# Fitting an antibody to a DUF2188 domain

How do you cover a greasy patch with charges at both ends? That is the problem posed by this site on a DUF2188 domain-containing protein from Alphaproteobacteria. A helix and its neighbouring strand display nonpolar side chains, with an acidic loop at one end of the helix and lysines toward the other. Burying nonpolar surface is generally favorable, while taking water away from a charge has a cost.

The target sequence: MTARYMVGIKTNGKTSSVTVDAEDALIAALKAKQMNPAAAITYVRKHNVRGDRRHPHLEVSRDEPASTRRR

The starting binder, an antibody Fv: VH: QVQLVQSGAEVKKPGASVKVSCKAFGYTSTNAFIHWVRQAPGQGLEWVGWILIEDGVTKYAQKFQGRVTMTRDTSISTAYMELSRLRSDDTAVYYCARLEISKYTTAMDVWGQGTMVTVSS VL: DIQMTQSPSSVSASVGDRVTIACRASQDISNLLNWYQQRPGKAPQLLIYAASNLQSGVPSRFSGSGSGTDFTLTINSLQPEDFATYYCQQLYQRPITFGGGTKLEIK

Folding the sequences together gives this model.
Amino acid sequence: MTARYMVGIKTNGKTSSVTVDAEDALIAALKAKQMNPAAAITYVRKHNVRGDRRHPHLEVSRDEPASTRRR
Amino acid sequence: QVQLVQSGAEVKKPGASVKVSCKAFGYTSTNAFIHWVRQAPGQGLEWVGWILIEDGVTKYAQKFQGRVTMTRDTSISTAYMELSRLRSDDTAVYYCARLEISKYTTAMDVWGQGTMVTVSS
Amino acid sequence: DIQMTQSPSSVSASVGDRVTIACRASQDISNLLNWYQQRPGKAPQLLIYAASNLQSGVPSRFSGSGSGTDFTLTINSLQPEDFATYYCQQLYQRPITFGGGTKLEIK
Repeated sequence: MTARYMVGIKTNGKTSSVTVDAEDALIAALKAKQMNPAAAITYVRKHNVRGDRRHPHLEVSRDEPASTRRR
Repeated sequence: QVQLVQSGAEVKKPGASVKVSCKAFGYTSTNAFIHWVRQAPGQGLEWVGWILIEDGVTKYAQKFQGRVTMTRDTSISTAYMELSRLRSDDTAVYYCARLEISKYTTAMDVWGQGTMVTVSS
Repeated sequence: DIQMTQSPSSVSASVGDRVTIACRASQDISNLLNWYQQRPGKAPQLLIYAASNLQSGVPSRFSGSGSGTDFTLTINSLQPEDFATYYCQQLYQRPITFGGGTKLEIK
């Protein structure tokens, strides 16, 4: 039901990210906003389950980016 | 500023489909969710679902799953909601509403004017 | 599903009155609660976001408070244009749900 999302945030020109568990990209963004009320949300990306083929920590496809980055 | 303009009223028979459009004018970020919310005559507001404009991902309320499809055409800044197998209790005004995650506002801050869909024999 | 219960369902008041509208969530929704105003024949308009933040352009006579499950909207000095229906909305989880509405009528 929930998935892990990496949410980009920008506050006073500084960029960073937070990780949240949420049921979709919208809820992930809203949770990140609660944690960082002054921040602008710059992206929301779903963290896919990594394949265990060769490298279990190898980048798993980013087949479902939740939102695009805008500046 | 930002304005959402919806297509005109529709009268449909039970069993038909309807497709409502929602065109954005003014600045619109690709980080925007377009929500669809309906209101039956004299009733409250009911969420139908949303589409994320950037990638076209959708989420629907379970009661509409299988009957609703939300799409968008970014080349003309337009979102669509199609509802199939209409029945009389689908009679409502259908609104589109924007939620843009890059803003500080965490709410549906811009609404279309609504599209009346009447389902009658 | 999170149920949003508004009370009262309707209220009659006079210009100049103070009115308080309550909204209760069936579970903790933190501060992910918005308030909308809907005038007859019009689309809803955002008043308050995240429980207590006034949307740009909304008169300061409107205020919101609460967190968790219990929320209120207060209108301090009613004006003729405030006679409308008011809805709360949670954005904590799907499906997104609204309260049943509170109709504010002129006395």

Binder residues are marked heavy or light, and numbering is sequential along each chain. All structures here are predictions, and the effects on binding are computed from them rather than measured.

At the start, heavy F33, W50 and L99 surround target L26, while heavy T106 and light L32 and L91 meet target L30. Light R94 reaches the acidic loop at target E23 and D24. Each step adds mutations to the reference, meaning the best design so far, and is compared with it.

Step 1. Assuming the binder acquires heavy Y27M/S29N, the complex is predicted to be about as stable as before. Both positions lie in CDR-H1, the first heavy-chain binding loop, and neither holds a lasting contact with the target before or after. The binding pose shifts without apparent benefit, so the starting design remains the reference.

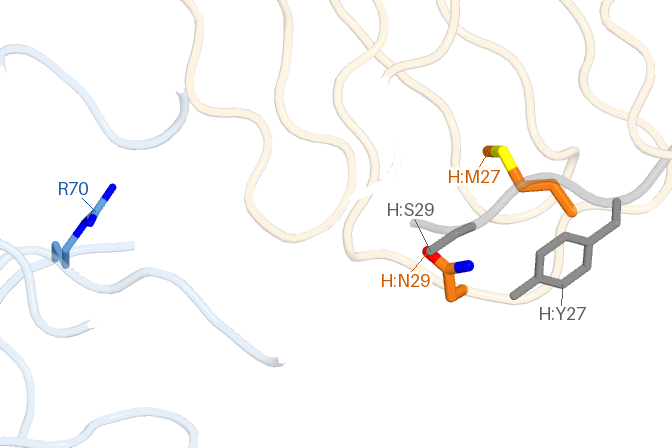
Heavy Y27M/S29N with target R70; in the close-ups, old side chains are gray, new ones orange and target residues blue. Each close-up shows one of several predicted models, with close polar atoms joined by dashes; some don't hold up in repeat predictions, and the text doesn't count them.

Step 2. Against the reference, the light Q93S variant roughly ties on predicted affinity. The glutamine in CDR-L3 only grazes target E23 and I27, and the shorter serine does the same. Trading one neutral polar side chain for another seems to matter little here, and the reference is unchanged.

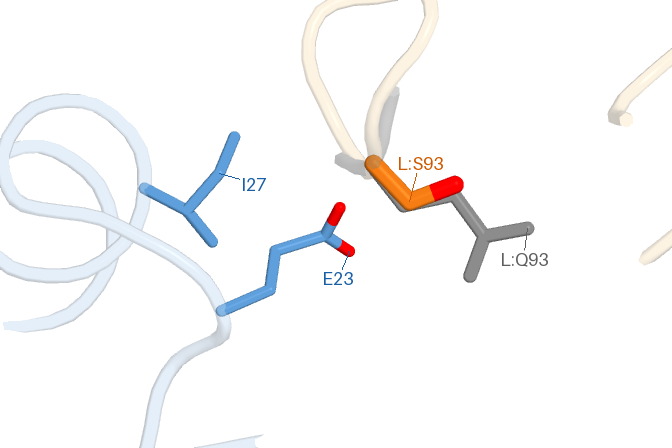
Light Q93S with target E23 and I27.

Step 3. The variant with heavy L52F and light Q93S, modelled in complex with the target, is seemingly a stronger binder. In CDR-H2, the leucine rests against target S67, whereas the phenylalanine brushes target V44 on the strand. The pose shifts, and heavy N31 gains a hydrogen bond to the backbone of target T42. Light S93 still only skims target E23 and I27. Since that mutation ties on its own, the phenylalanine is the likelier cause, perhaps by reseating the heavy chain. Both mutations enter the reference.

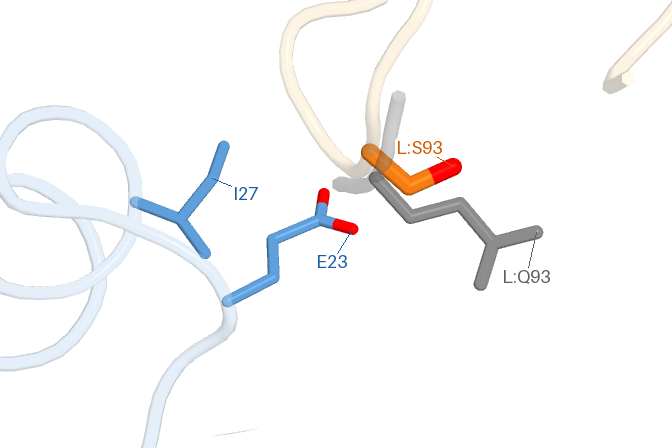
Light Q93S, one of this step's mutations, with target E23 and I27.

Step 4. Should light L32F/L91I be adopted, the target is expected to be held more tightly. In the reference, light L32 of CDR-L1 leans only on target Q34, but the phenylalanine spreads across target L30, K31 and Q34. In CDR-L3, the isoleucine keeps the contact with target L30 and adds target L26. Fuller nonpolar coverage of the helix plausibly explains the gain, though the credit cannot be divided. Both are carried forward.

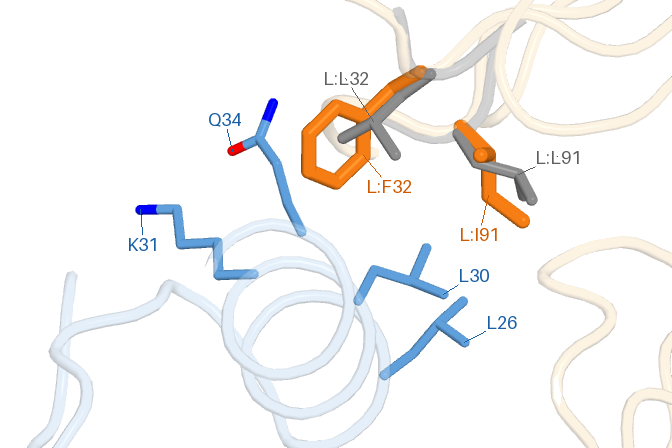
Light L32F/L91I with target L26, L30, K31 and Q34.

Step 5. The binder is changed by heavy F33L and light S30Y, and what follows for predicted binding is severe impairment. In the reference, heavy F33 covers target A25 and L26, and light S30 hydrogen-bonds to target Q34. The variant cannot be placed reliably, so its contacts are unknown. Leucine may underfill the ring's space, or tyrosine may crowd the serine's. Neither is kept.

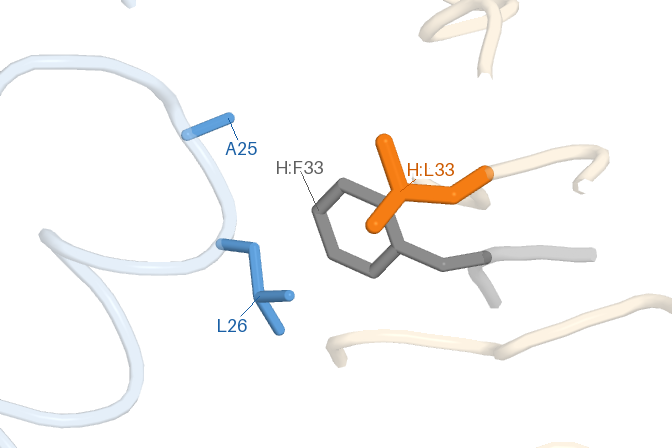
Heavy F33L with target A25 and L26.

Step 6. Here's my read on heavy I101P with light F32S: probably a large loss in affinity, going by the prediction. Heavy I101 in CDR-H3 spans helix and strand, touching target A29, I41 and V44 and making a backbone hydrogen bond to target K33. Proline, which constrains the backbone, retains only target I41. Light S32 replaces the ring's broad packing with a hydrogen bond to target Q34, and the pose moves. Thinner nonpolar contact on both chains is the likely cost, and the reference stands.

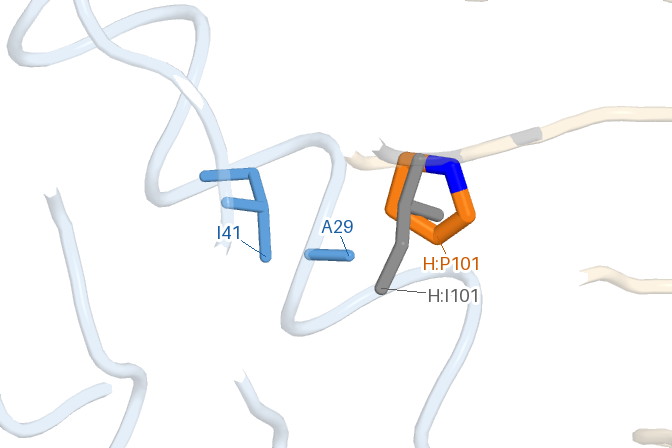
Heavy I101P with target A29 and I41, the old binder overlaid on the new pose.

Step 7. Assuming the binder acquires heavy F33W/K103W, the complex is predicted to be far less stable. Beforehand, heavy F33 sits against target A25 and L26, and heavy K103 makes a backbone hydrogen bond to target K33. No trustworthy arrangement emerges for the variant. Either tryptophan could be too bulky, but there are no contacts to confirm it, and both are dropped.

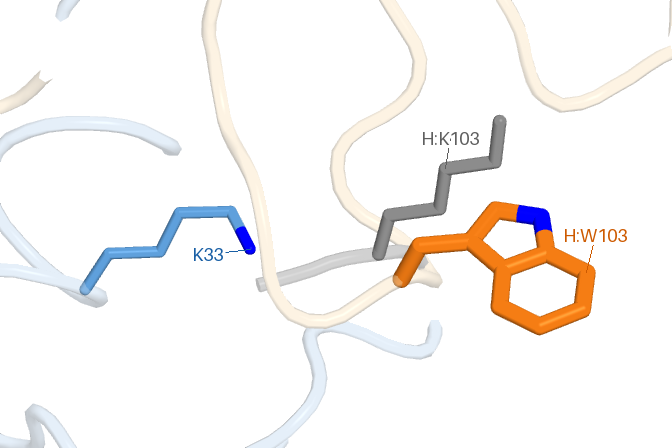
Heavy K103W with target K33, the variant overlaid on the reference pose.

Step 8. Against the reference, the variant with heavy T106H and light R94K loses heavily on predicted affinity. The threonine lies against target L30 and K33, while the arginine hydrogen-bonds with target E23 and forms a salt bridge with target D24. Lysine preserves the charge but lacks arginine's flat, branched tip, and histidine is larger than threonine. With the variant's placement uncertain, the blame cannot be assigned. The reference stays.

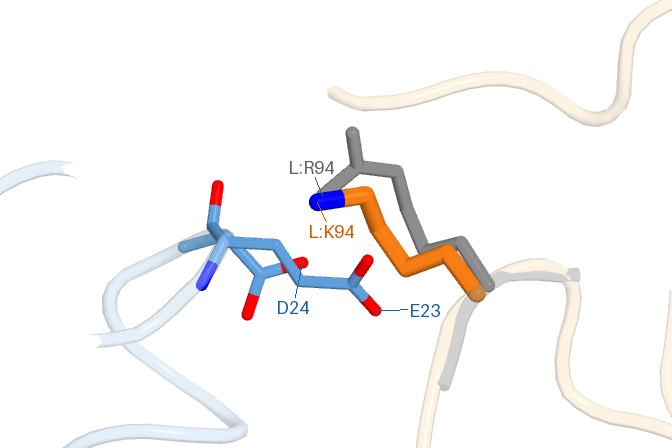
Light R94K with target E23 and D24, the variant overlaid on the reference pose.

Step 9. The heavy F33A/I101Y variant, modelled with the target, is seemingly a much weaker binder. Alanine removes the ring that covers target A25 and L26, and tyrosine puts a large ring where isoleucine fits among target A29, I41 and V44. A hole in one place and crowding in another would make sense, but the modelled complex is too uncertain to show this. Neither mutation is retained.

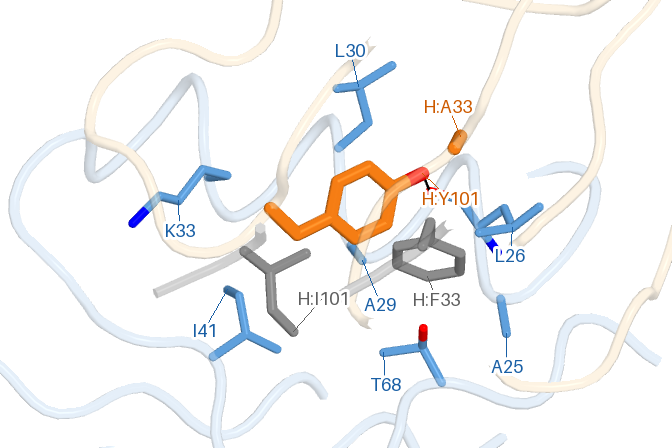
Heavy F33A/I101Y with target residues including A25, L26, A29 and I41.

Step 10. Should light S93D be adopted, the target is expected to be held far more weakly. Serine makes only glancing contact with target E23 and I27, but aspartate brings a negative charge close to that glutamate. The pose shifts: heavy K103 and light N31 lose their hydrogen bonds to target K33 and Q34, respectively, and light F32 leaves target K31. Repulsion at one end of the helix apparently unsettles the other end too. Serine stays.

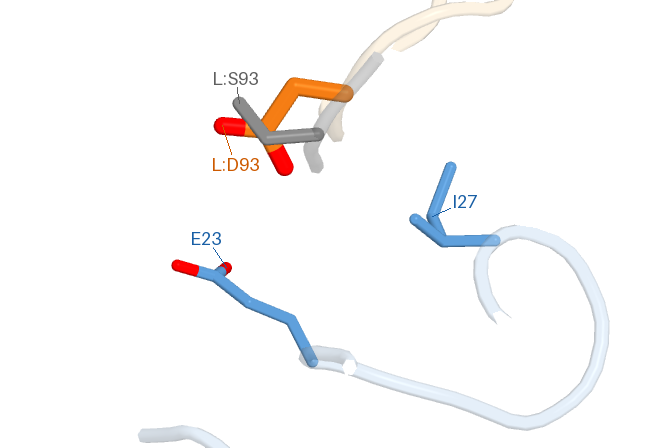
Light S93D with target E23 and I27.

Step 11. The binder is changed by heavy K59N and light F32M, and the computed result is a sharp drop in binding. The lysine lies against target D24, which asparagine hardly reaches. Methionine keeps target L30 and Q34 but gives up the ring's contact with target K31. Light R94 also loses its hydrogen bond to the backbone of target E23. Both ends of the site seem to loosen, and either mutation could be responsible. Both are discarded.

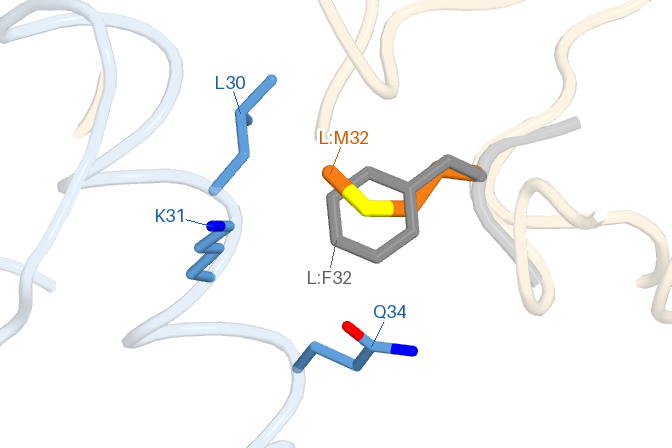
Light F32M with target L30, K31 and Q34.

Step 12. My read on heavy Y104D is a probable gain in affinity, as modelled. The tyrosine in CDR-H3 rests on target A38, whereas aspartate settles against target K33 and forms a salt bridge with it. Heavy F52 now packs properly against target V44, and light S93 hydrogen-bonds to target E23, although heavy K103 loses its backbone bond to target K33. Pairing opposite charges appears to be worth more here than aromatic bulk. This variant becomes the reference.

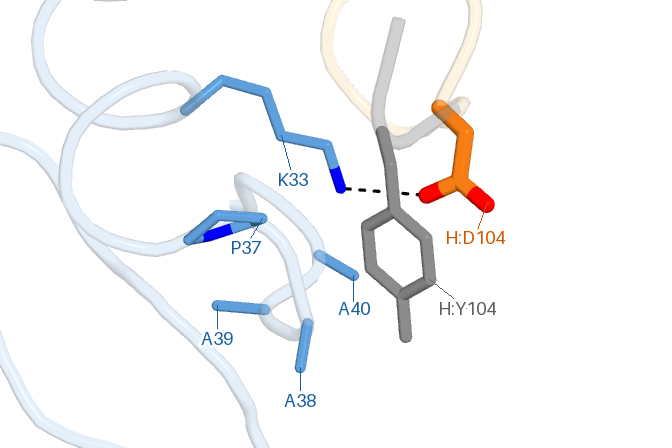
Heavy Y104D with target K33 and P37 through A40.

Step 13. Assuming the binder acquires light R94H, the predicted complex is much less stable. Arginine now forms salt bridges with both target E23 and D24, along with backbone hydrogen bonding to the former. Histidine, usually uncharged, hydrogen-bonds to target E23 and leans on target I27. Heavy K59 picks up a salt bridge to target D24, but packing is lost between heavy F52 and target V44, heavy D104 and target K33, and light F32 and target K31. The disturbance seems to spread across the interface, and arginine is retained.

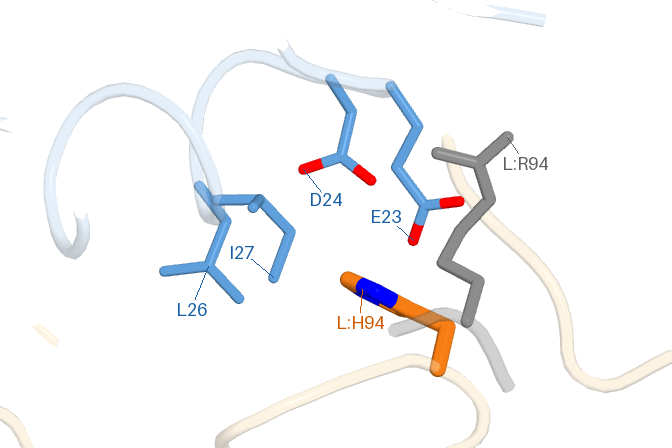
Light R94H with target E23, D24, L26 and I27.

Step 14. Against the reference, the light R94G variant comes out about level on predicted affinity. Glycine gives up the arginine's salt bridges but keeps the backbone hydrogen bond to target E23. Light S93 loses its bond to that residue, while heavy K59 forms salt bridges with both target E23 and D24. The lysine may be compensating, which suggests that histidine's trouble involves fit as well as charge. The tie leaves the reference in place.

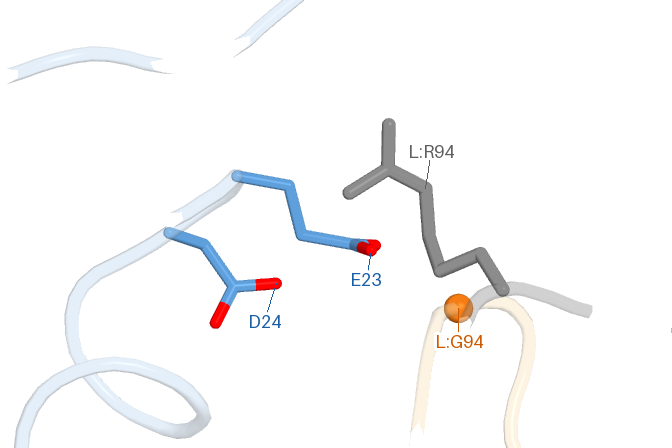
Light R94G with target E23 and D24.

Step 15. The heavy D55G/T106H variant, modelled on the target, is seemingly a weaker binder. Heavy position 55 has no persistent target contact either way. Histidine keeps the threonine's contacts with target L30 and K33 and adds target A29, yet heavy F52 loses its packing against target V44. The larger side chain may nudge the binder off the strand, or glycine may loosen CDR-H2. Neither is carried forward.

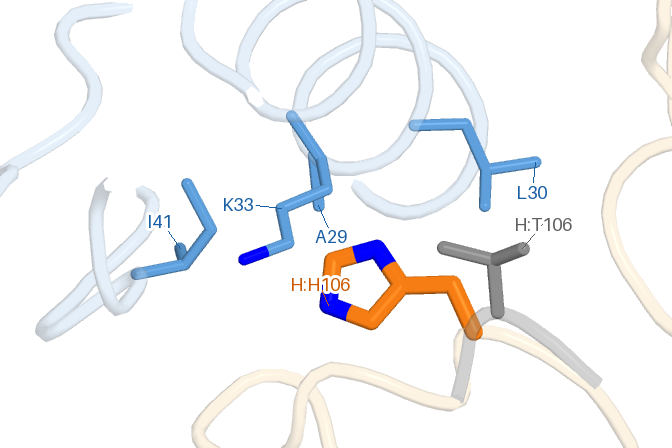
Heavy T106H with target A29, L30, K33 and I41.

Step 16. Should heavy E54G and light R94H be adopted, the target is expected to be held much more weakly. Heavy position 54 makes no steady contact in either form. Histidine hydrogen-bonds to target E23 and D24 and touches target I27, but lacks the arginine's salt bridges. Heavy K59 trades packing for a salt bridge at target D24, while heavy F52 and D104 again lose their packing against target V44 and K33. The resemblance to step 13 points to the histidine, and the reference holds.

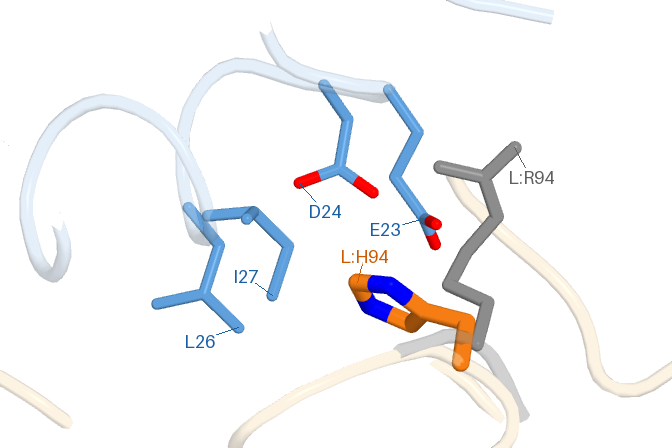
Light R94H, one of this step's mutations, with target E23, D24, L26 and I27.

The best design overall is the one from step 12, carrying heavy L52F/Y104D and light L32F/L91I/Q93S. It is predicted to bind far better than the start, and its interface is modelled with confidence.

Its sequence: VH: QVQLVQSGAEVKKPGASVKVSCKAFGYTSTNAFIHWVRQAPGQGLEWVGWIFIEDGVTKYAQKFQGRVTMTRDTSISTAYMELSRLRSDDTAVYYCARLEISKDTTAMDVWGQGTMVTVSS VL: DIQMTQSPSSVSASVGDRVTIACRASQDISNFLNWYQQRPGKAPQLLIYAASNLQSGVPSRFSGSGSGTDFTLTINSLQPEDFATYYCQQIYSRPITFGGGTKLEIK

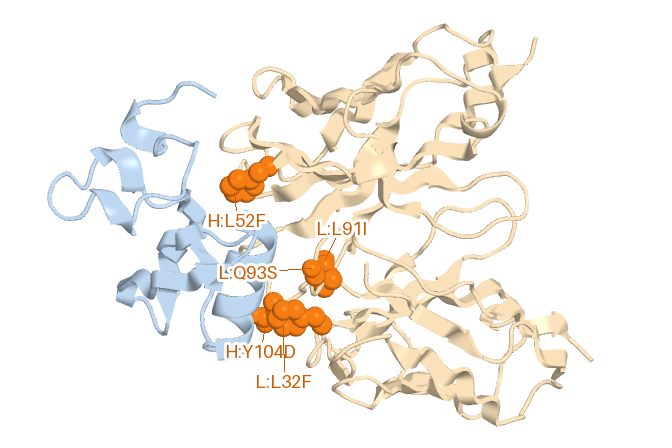
The whole final complex, with the target pale blue, the binder pale orange and side chains that differ from the start as orange spheres.

So what does this target want? The predictions favor a well-fitted nonpolar centre. Heavy F33, W50 and L99 and light I91 gather around target L26, while light F32 and heavy T106 cover target L30. Heavy I101 and F52 extend the contact onto the strand. Around that centre, they favor matched polar groups: heavy D104 opposite target K33, hydrogen bonds from light S30 and N31 to target Q34, and another from heavy N31 to the backbone of target T42. The acidic loop suits a positive partner, normally light R94, though heavy K59 appears able to stand in when that arginine becomes glycine.

The clearest things to avoid are a negative charge at light 93 and histidine at light 94. Every variant that replaces heavy F33, I101 or T106, or light F32, also fares worse in the predictions. Those mutations always come with another, so their individual costs are uncertain, but the safer choice is to keep phenylalanine at heavy 33 and light 32, and compact, branched side chains at heavy 101 and 106.